The target was large ribosomal subunit protein bL25, from the Bacteroidota/Chlorobiota group.

Target sequence: MSEITLNAAIRKNLGKRAKRLRTTGTVPGIYYGHGQTNIPVEMGELTLQPLYRTTATHVINLKLDDGSSHKCILRDVQFDPVTEKPLHFDLFGLNENEELILEIPVTVHGASKGVKDGGILQHILHKVRVSCLPKYIPDHIEVNVETLEINKSIHISDLIIPNVTILENEHSAVVAVVPPTILKEATPEVVAAEATVAEPEVIGKGKKPEEGTEGAPAEVKK

Starting minibinder, 64 residues: DPYLYFPGAQTYLFYKDGRLYIMYATRSRRLAYRIERRMYRFRGMPVERMFRRGDWYFVIFLRN

This is the structural model for those sequences.
Amino acid sequence: MSEITLNAAIRKNLGKRAKRLRTTGTVPGIYYGHGQTNIPVEMGELTLQPLYRTTATHVINLKLDDGSSHKCILRDVQFDPVTEKPLHFDLFGLNENEELILEIPVTVHGASKGVKDGGILQHILHKVRVSCLPKYIPDHIEVNVETLEINKSIHISDLIIPNVTILENEHSAVVAVVPPTILKEATPEVVAAEATVAEPEVIGKGKKPEEGTEGAPAEVKK
Amino acid sequence: DPYLYFPGAQTYLFYKDGRLYIMYATRSRRLAYRIERRMYRFRGMPVERMFRRGDWYFVIFLRN
């Protein structure tokens, strides 16, 4: 578990002024929690960056300009679909004596034996719902795939996280390695299998592999 | 961690020439370009290959 101390200001002007804040490098947000005390806040974009540029979960010691301190987690960040800049963030307050439900990211560790043998690793479940006390919140769930062979999977039941209750179906696969020989359709699995093979076949000039498209337009533009 | 999660895309890892690659597959052209932008912006990873095949768009990165 990692902990970060961050400073934020309590927002006094809501609504339309949020757009103006973003032009000065400040991102509006909201703090809420079990006490249901909604505090509109604002934070510098650079201060917020480490929280959303990582996959790790961070417990935040939020210090507000009124002198109060709150432990929280980053629940959500809304991004502009064009600029990819943060528009708004949500902080969820923690009560150290109460369990909370959150999603913990799954990371794959190691070089899979099955993948080295030409298999394709599929990362099926990227986030795992858990219930735990704040002090036991893990940064991430690291799944070691070094011994994972072709046609094998790691399931939720294979994950052991001390003091954390996993709320996913225990039979659900988290990662799997599939055989490289499934080559029937243009599916992602087929494309991945083709990518594991040396493929510098000489492709004839001007050929469309299958002229099945009438849209094989001969209009050549320079 | 080295790669991001994109809801609406499937994530695969494979080796080629001793290098580990990450491939995202999606039916959404818009999501494919967003994957390219976010992986570059948030991970500094330029796309290695990006192409369409059938109804799918593929975005491949070299994992460091």

All structures and binding effects described here were computed, and none was measured.

Step 1 changed binder Ala25 to Tyr, on the second strand. With this mutation, the complex was predicted to be far less stable. Ala25 had rested against target Pro188, whereas the tyrosine variant could not be placed on the target with confidence. A large ring may not have fitted where a methyl group had sufficed, but there was no reliable structure to check this against. The starting sequence remained the working design.

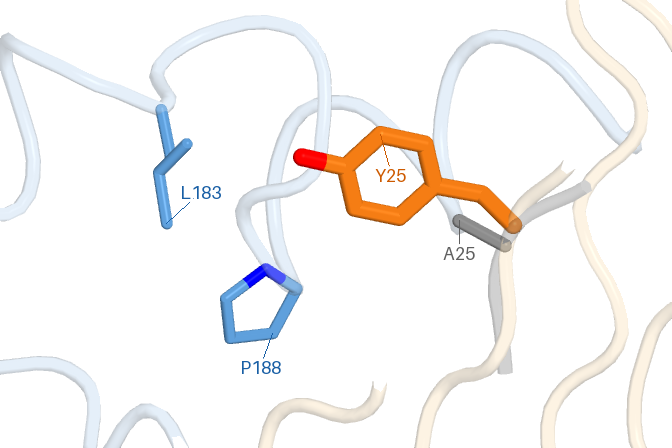
Binder Ala25 to Tyr near target Leu183 and Pro188, with the old side chain in gray, the new one in orange and target residues in blue. The close-ups each come from a single predicted structure, whose polar contacts are dashed; the discussion ignores those that don't recur across predictions.

Step 2 was a quick pass on Gln10 to Asn, in the binder's first strand: it seemed to help predicted binding. Gln10 had only grazed target Pro188 and Glu189, and the shorter amide found no lasting partner. The binder shifted, so that its Asp1 no longer lay against target Thr55, and its Tyr12 lost both its packing with target Pro188 and its hydrogen bond to target Glu189. These losses did not explain the gain. Asn10 was carried forward.

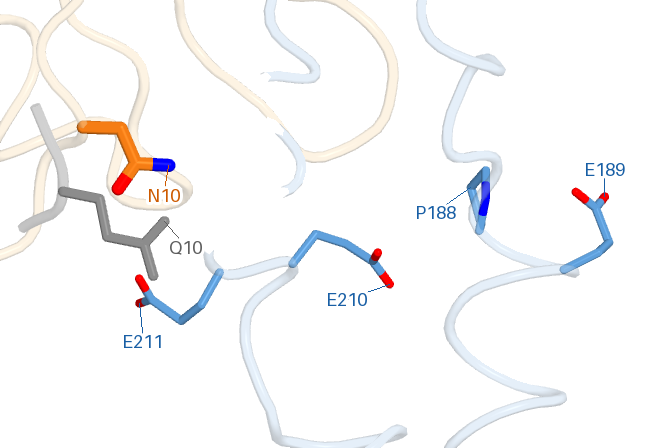
Binder Gln10 to Asn, with target Pro188, Glu189, Glu210 and Glu211.

In step 3, Arg43 to Leu, in the binder's helix, was expected to improve binding. The arginine had made a hydrogen bond to the backbone of target Arg53, while the leucine made no steady contact. In the altered pose, neighbouring binder Phe42 settled against target Phe79, a contact also seen in the starting design. That aromatic packing, or the removal of a positive charge near target Arg53, may have outweighed the lost hydrogen bond. Leu43 joined the working design.

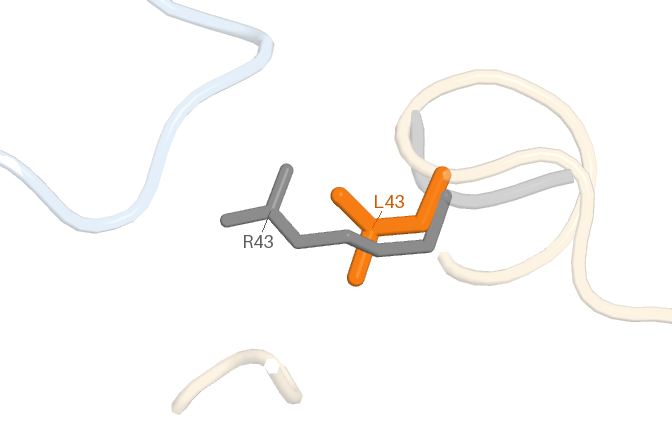
Binder Arg43 to Leu, with the old binder laid onto the new pose and no target residue near enough to draw.

Step 4 took Phe58 to Tyr, on the binder's fourth strand. Benchmarked against the working design, the variant ranked about equally for predicted binding. Phe58 had no consistent partner at this stage, and the tyrosine leaned on target Ala186 as the binder moved. Touching so small a side chain apparently added little, and Phe58 stayed.

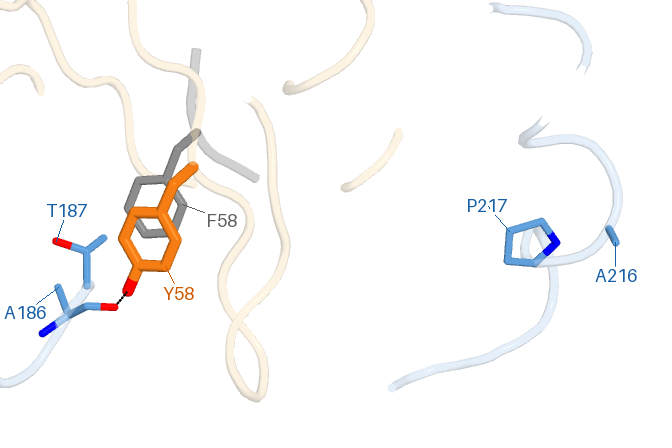
Binder Phe58 to Tyr, with target Ala186, Thr187, Ala216 and Pro217.

Step 5 changed Tyr5 to Val, in the binder's N-terminal loop. The modelled complex held together far less tightly than that of the working design. Tyr5 had lain against target His126, and with valine no trustworthy binding arrangement emerged. A short, branched side chain probably could not replace the broad face that an aromatic ring offers a histidine. The mutation was dropped.

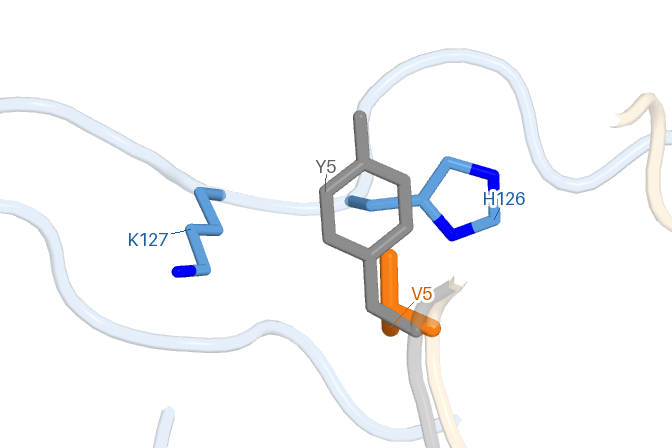
Binder Tyr5 to Val, with target His126 and Lys127.

In step 6 the binder's helix acquired Phe42 to Tyr, and the complex was predicted to be less stable. Phe42 had nestled among target Tyr52, Arg53 and Phe79, but the tyrosine kept only Arg53. The pose moved, and binder Pro2 came away from target Thr55. The added hydroxyl may have been hard to accommodate in this largely aromatic patch, since burying a polar group without a partner is costly. Phe42 was retained.

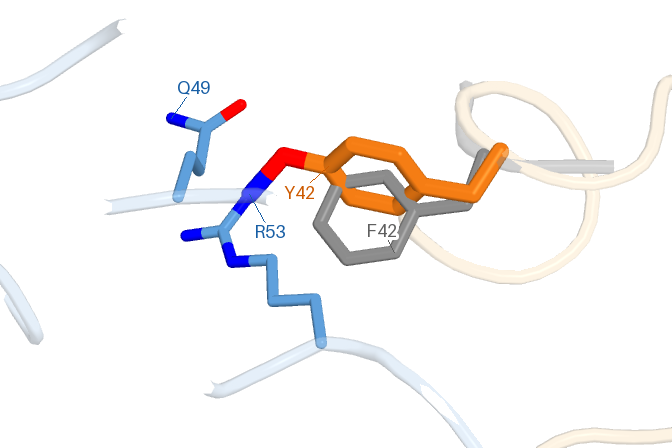
Binder Phe42 to Tyr, with target Gln49 and Arg53 and the old binder laid onto the new pose.

Step 7, a quick pass on Pro46 to Tyr in the loop after the binder's helix, seemed neutral for predicted binding. Neither residue held a contact with the target. Elsewhere in the shifted complex, binder Met50 formed backbone hydrogen bonds with target Ile203 and Gly204 and packed against the glycine. These additions brought no evident net benefit, and the working design kept Pro46.

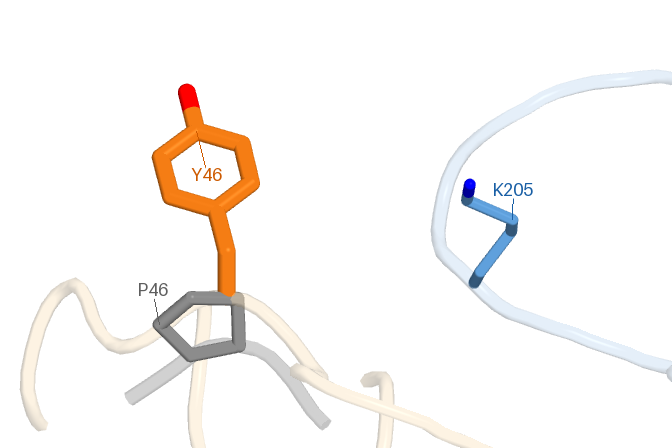
Binder Pro46 to Tyr, with target Lys205.

In step 8, Lys16 to Thr, on the binder's first strand, was expected to leave binding much as it was. The long lysine side chain had reached target Thr187, whereas the threonine, in a changed pose, had no regular partner. The contact with Thr187 therefore looked dispensable. The mutation was not adopted.

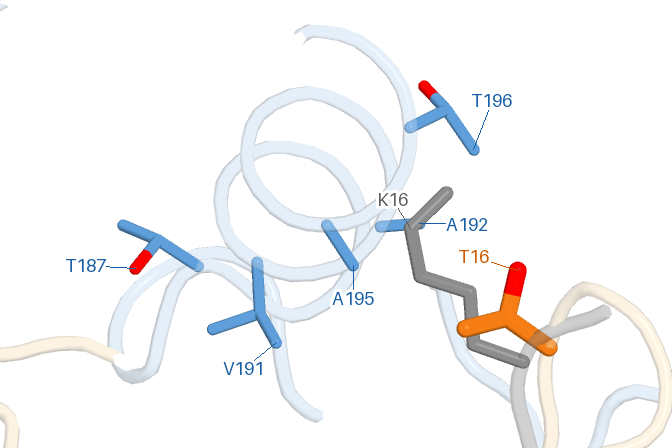
Binder Lys16 to Thr, with target Thr187, Val191, Ala192, Ala195 and Thr196.

Step 9 took Arg38 to Phe, in the binder's helix. Set against the working design, this variant ranked far lower for predicted binding. Arg38 had stretched along target Phe79 and Glu84 and formed a salt bridge with the glutamate. The phenylalanine only brushed those two residues, and the binder was displaced. Loss of the charge pair was the likely cause, although packing was lost too: having target Phe79 nearby was not enough to seat a second ring. Arg38 stayed.

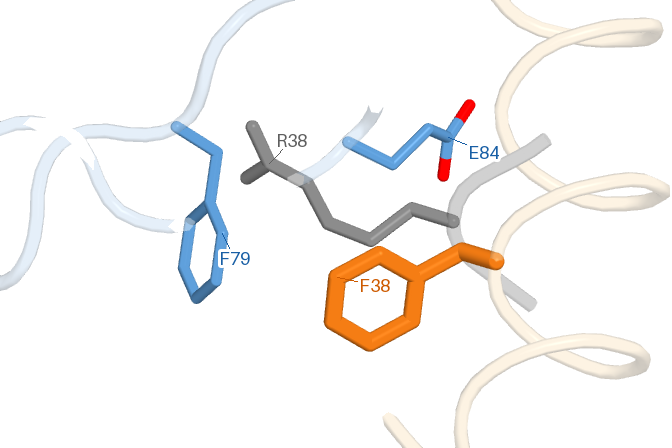
Binder Arg38 to Phe, with target Phe79 and Glu84.

Step 10 changed Asn10 to Asp, on the binder's first strand. The variant was computed to bind about as tightly as the working design. Asn10 had been in marginal contact with target Lys221. The pose changed, and despite its negative charge the aspartate formed neither a salt bridge with that lysine nor any other steady contact. Amide and acid seemed interchangeable here, and Asn10 was kept.

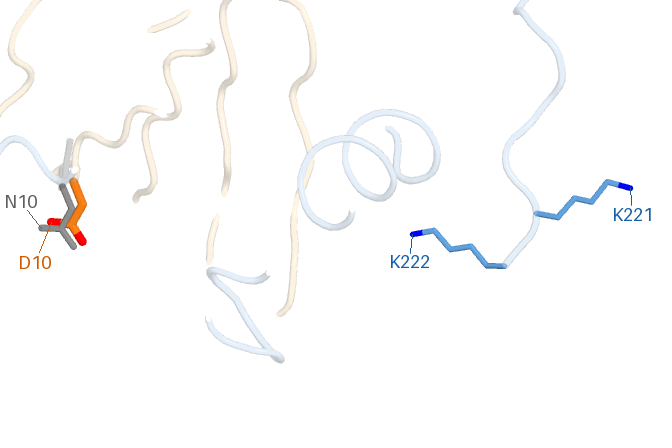
Binder Asn10 to Asp, with target Lys221 and Lys222.

Step 11 gave the binder Phe51 to Met, on its third strand, and the complex was predicted to be about as stable as before. The ring had skimmed target Val202, while the flexible methionine met target Ala195 in a shifted pose. Exchanging one modest hydrophobic contact for another appeared to matter little. Phe51 remained.

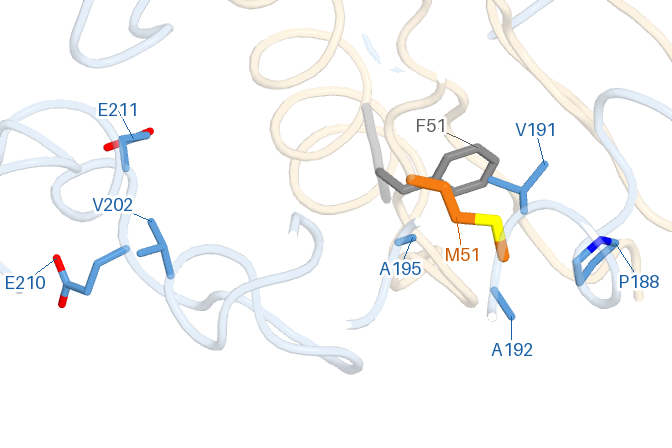
Binder Phe51 to Met, with target residues including Val191, Ala192, Ala195 and Val202.

Step 12 was a quick pass on Pro2 to Asp, in the binder's N-terminal loop: it seemed to help binding in the prediction. Pro2 had sat against target Thr55, yet once the binder had moved, Asp2 had no persistent partner, so its contacts did not account for the result. Replacing the rigid proline may have let the loop settle better, or an added negative charge on this arginine-rich binder may have helped from a distance. Asp2 entered the working design.

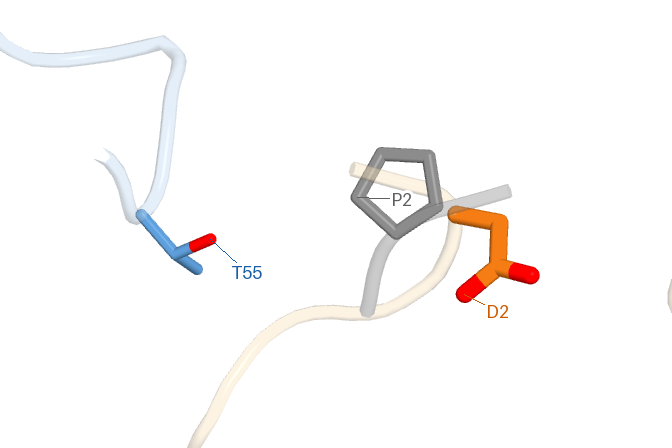
Binder Pro2 to Asp, with target Thr55.

Step 13 repeated Phe58 to Tyr on the fourth strand, now in a binder carrying Asp2. The mutation was expected to leave binding essentially unchanged. Phe58 had only just reached target Ala186, whereas the tyrosine hydrogen-bonded to that residue's backbone and packed against both it and target Thr187. As the pose adjusted, binder Met23 also met Thr187, but binder Arg38 lost its packing with target Glu84. The gains and the loss may have cancelled, or contacts here may have been worth little, as step 4 suggested. Phe58 again stayed.

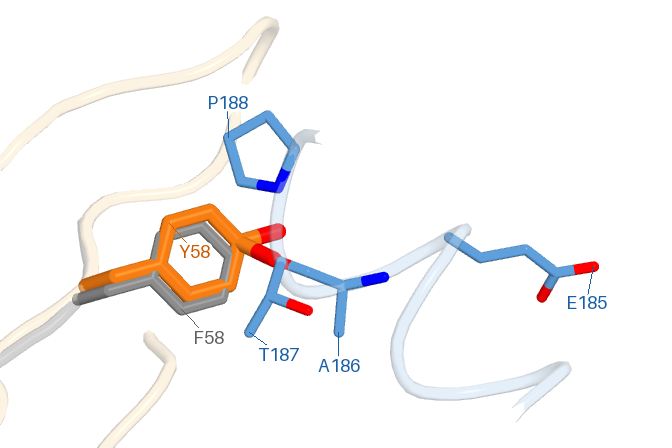
Binder Phe58 to Tyr, with target Glu185, Ala186, Thr187 and Pro188.

Step 14 took Tyr5 to Phe, in the binder's N-terminal loop. Compared with the working design, the variant ranked about level for predicted binding. Both rings lay against target His126, and the accompanying shift brought binder Lys16 against target Glu194. Read alongside the valine in step 5, this suggested that the aromatic ring mattered at position 5 and the hydroxyl was optional. Tyr5 was kept.

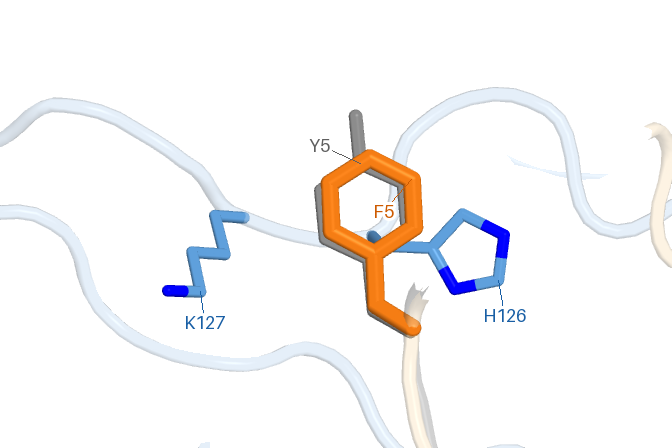
Binder Tyr5 to Phe, with target His126 and Lys127.

Step 15 changed Phe42 to Thr, in the binder's helix. The modelled complex was less tightly bound than that of the working design. Threonine still touched target Arg53 but lost target Tyr52 and Phe79. In the new pose, binder Arg49 gained a salt bridge with target Glu199, while binder Arg38 no longer packed against target Glu84. A larger and a smaller hydroxyl-bearing residue had now given up the same aromatic partners, which pointed to a site suited to a plain nonpolar ring. Phe42 remained.

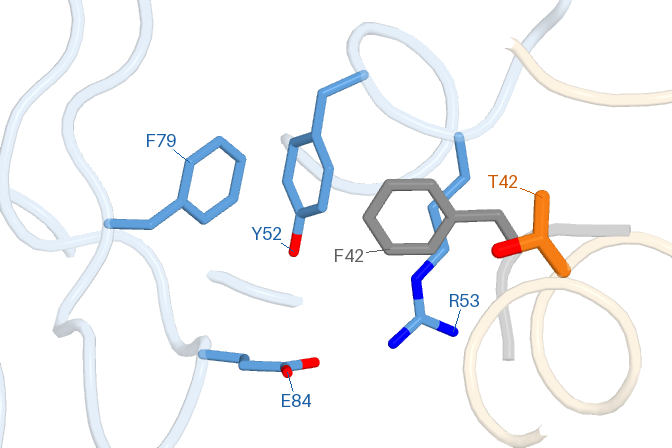
Binder Phe42 to Thr, with target Tyr52, Arg53, Phe79 and Glu84.

In step 16 the binder acquired Tyr12 to Met, on its first strand, and the complex was predicted to be far less stable. Tyr12 had covered target Ile120 and Gln122, but the methionine reached only Ile120. The binder shifted, bringing its Phe58 against target Val190. Position 12 lay between binder Thr11 and Leu13, which paired with the target's backbone, so the broad, rigid ring may have braced that pairing in a way that a flexible chain could not. Tyr12 was retained.

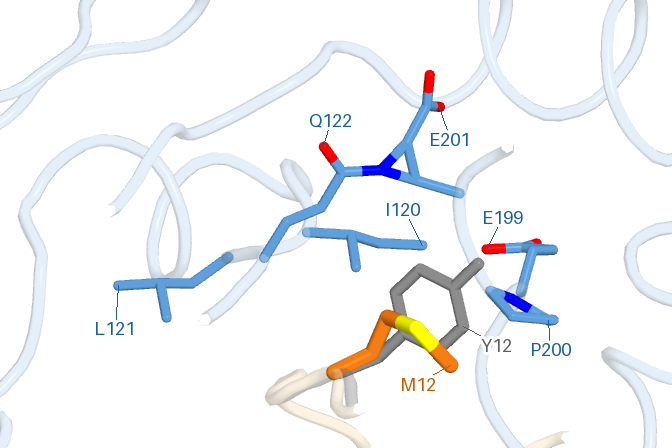
Binder Tyr12 to Met, with target residues including Ile120, Leu121 and Gln122, and the old binder laid onto the new pose.

The best design overall was the working design from step 12, which combined Pro2 to Asp, Gln10 to Asn and Arg43 to Leu. It ranked far above the starting design for predicted binding, and its interface was modelled with confidence.

Final sequence: DDYLYFPGANTYLFYKDGRLYIMYATRSRRLAYRIERRMYRFLGMPVERMFRRGDWYFVIFLRN

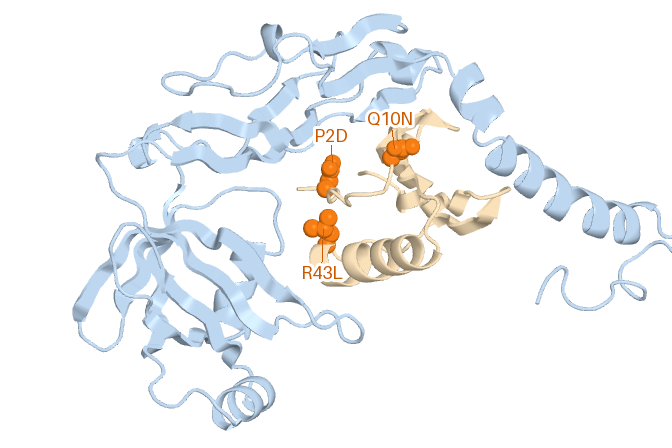
The whole final complex, with the target in pale blue, the binder in pale orange and the side chains that differ from the start as orange spheres.

Taken together, the predictions favored a binder that paired a strand with the target's own and surrounded it with aromatic and aliphatic side chains. Binder Thr11 and Leu13 made backbone hydrogen bonds with target His123 and Leu121, respectively. Beside them, binder position 12 did much better with tyrosine than with methionine over target Ile120 and Gln122, and position 5 accepted either Tyr or Phe against target His126. In the final model, binder Asp1 also engaged target Thr54 and Thr55, binder Tyr3 met target His123, and binder Tyr15 lay on target Val115 and Lys116, although no mutation tested these positions.

On the binder's helix, the predictions favored phenylalanine at position 42, among target Tyr52, Arg53 and Phe79, and a long, positive side chain at position 38, where arginine joined binder Arg37 in salt bridges to target Glu84. They disfavored trading that charge for a ring, putting Tyr or Thr at position 42, removing the rings at positions 5 and 12, and adding a bulky ring at position 25. Extra contacts with the target from Ala186 onward brought no evident benefit. The predicted gains came at binder positions 2, 10 and 43, where the new side chains made no steady target contact, so the favored approach was to preserve the strand pairing, aromatic packing and salt bridges while varying the residues beside them.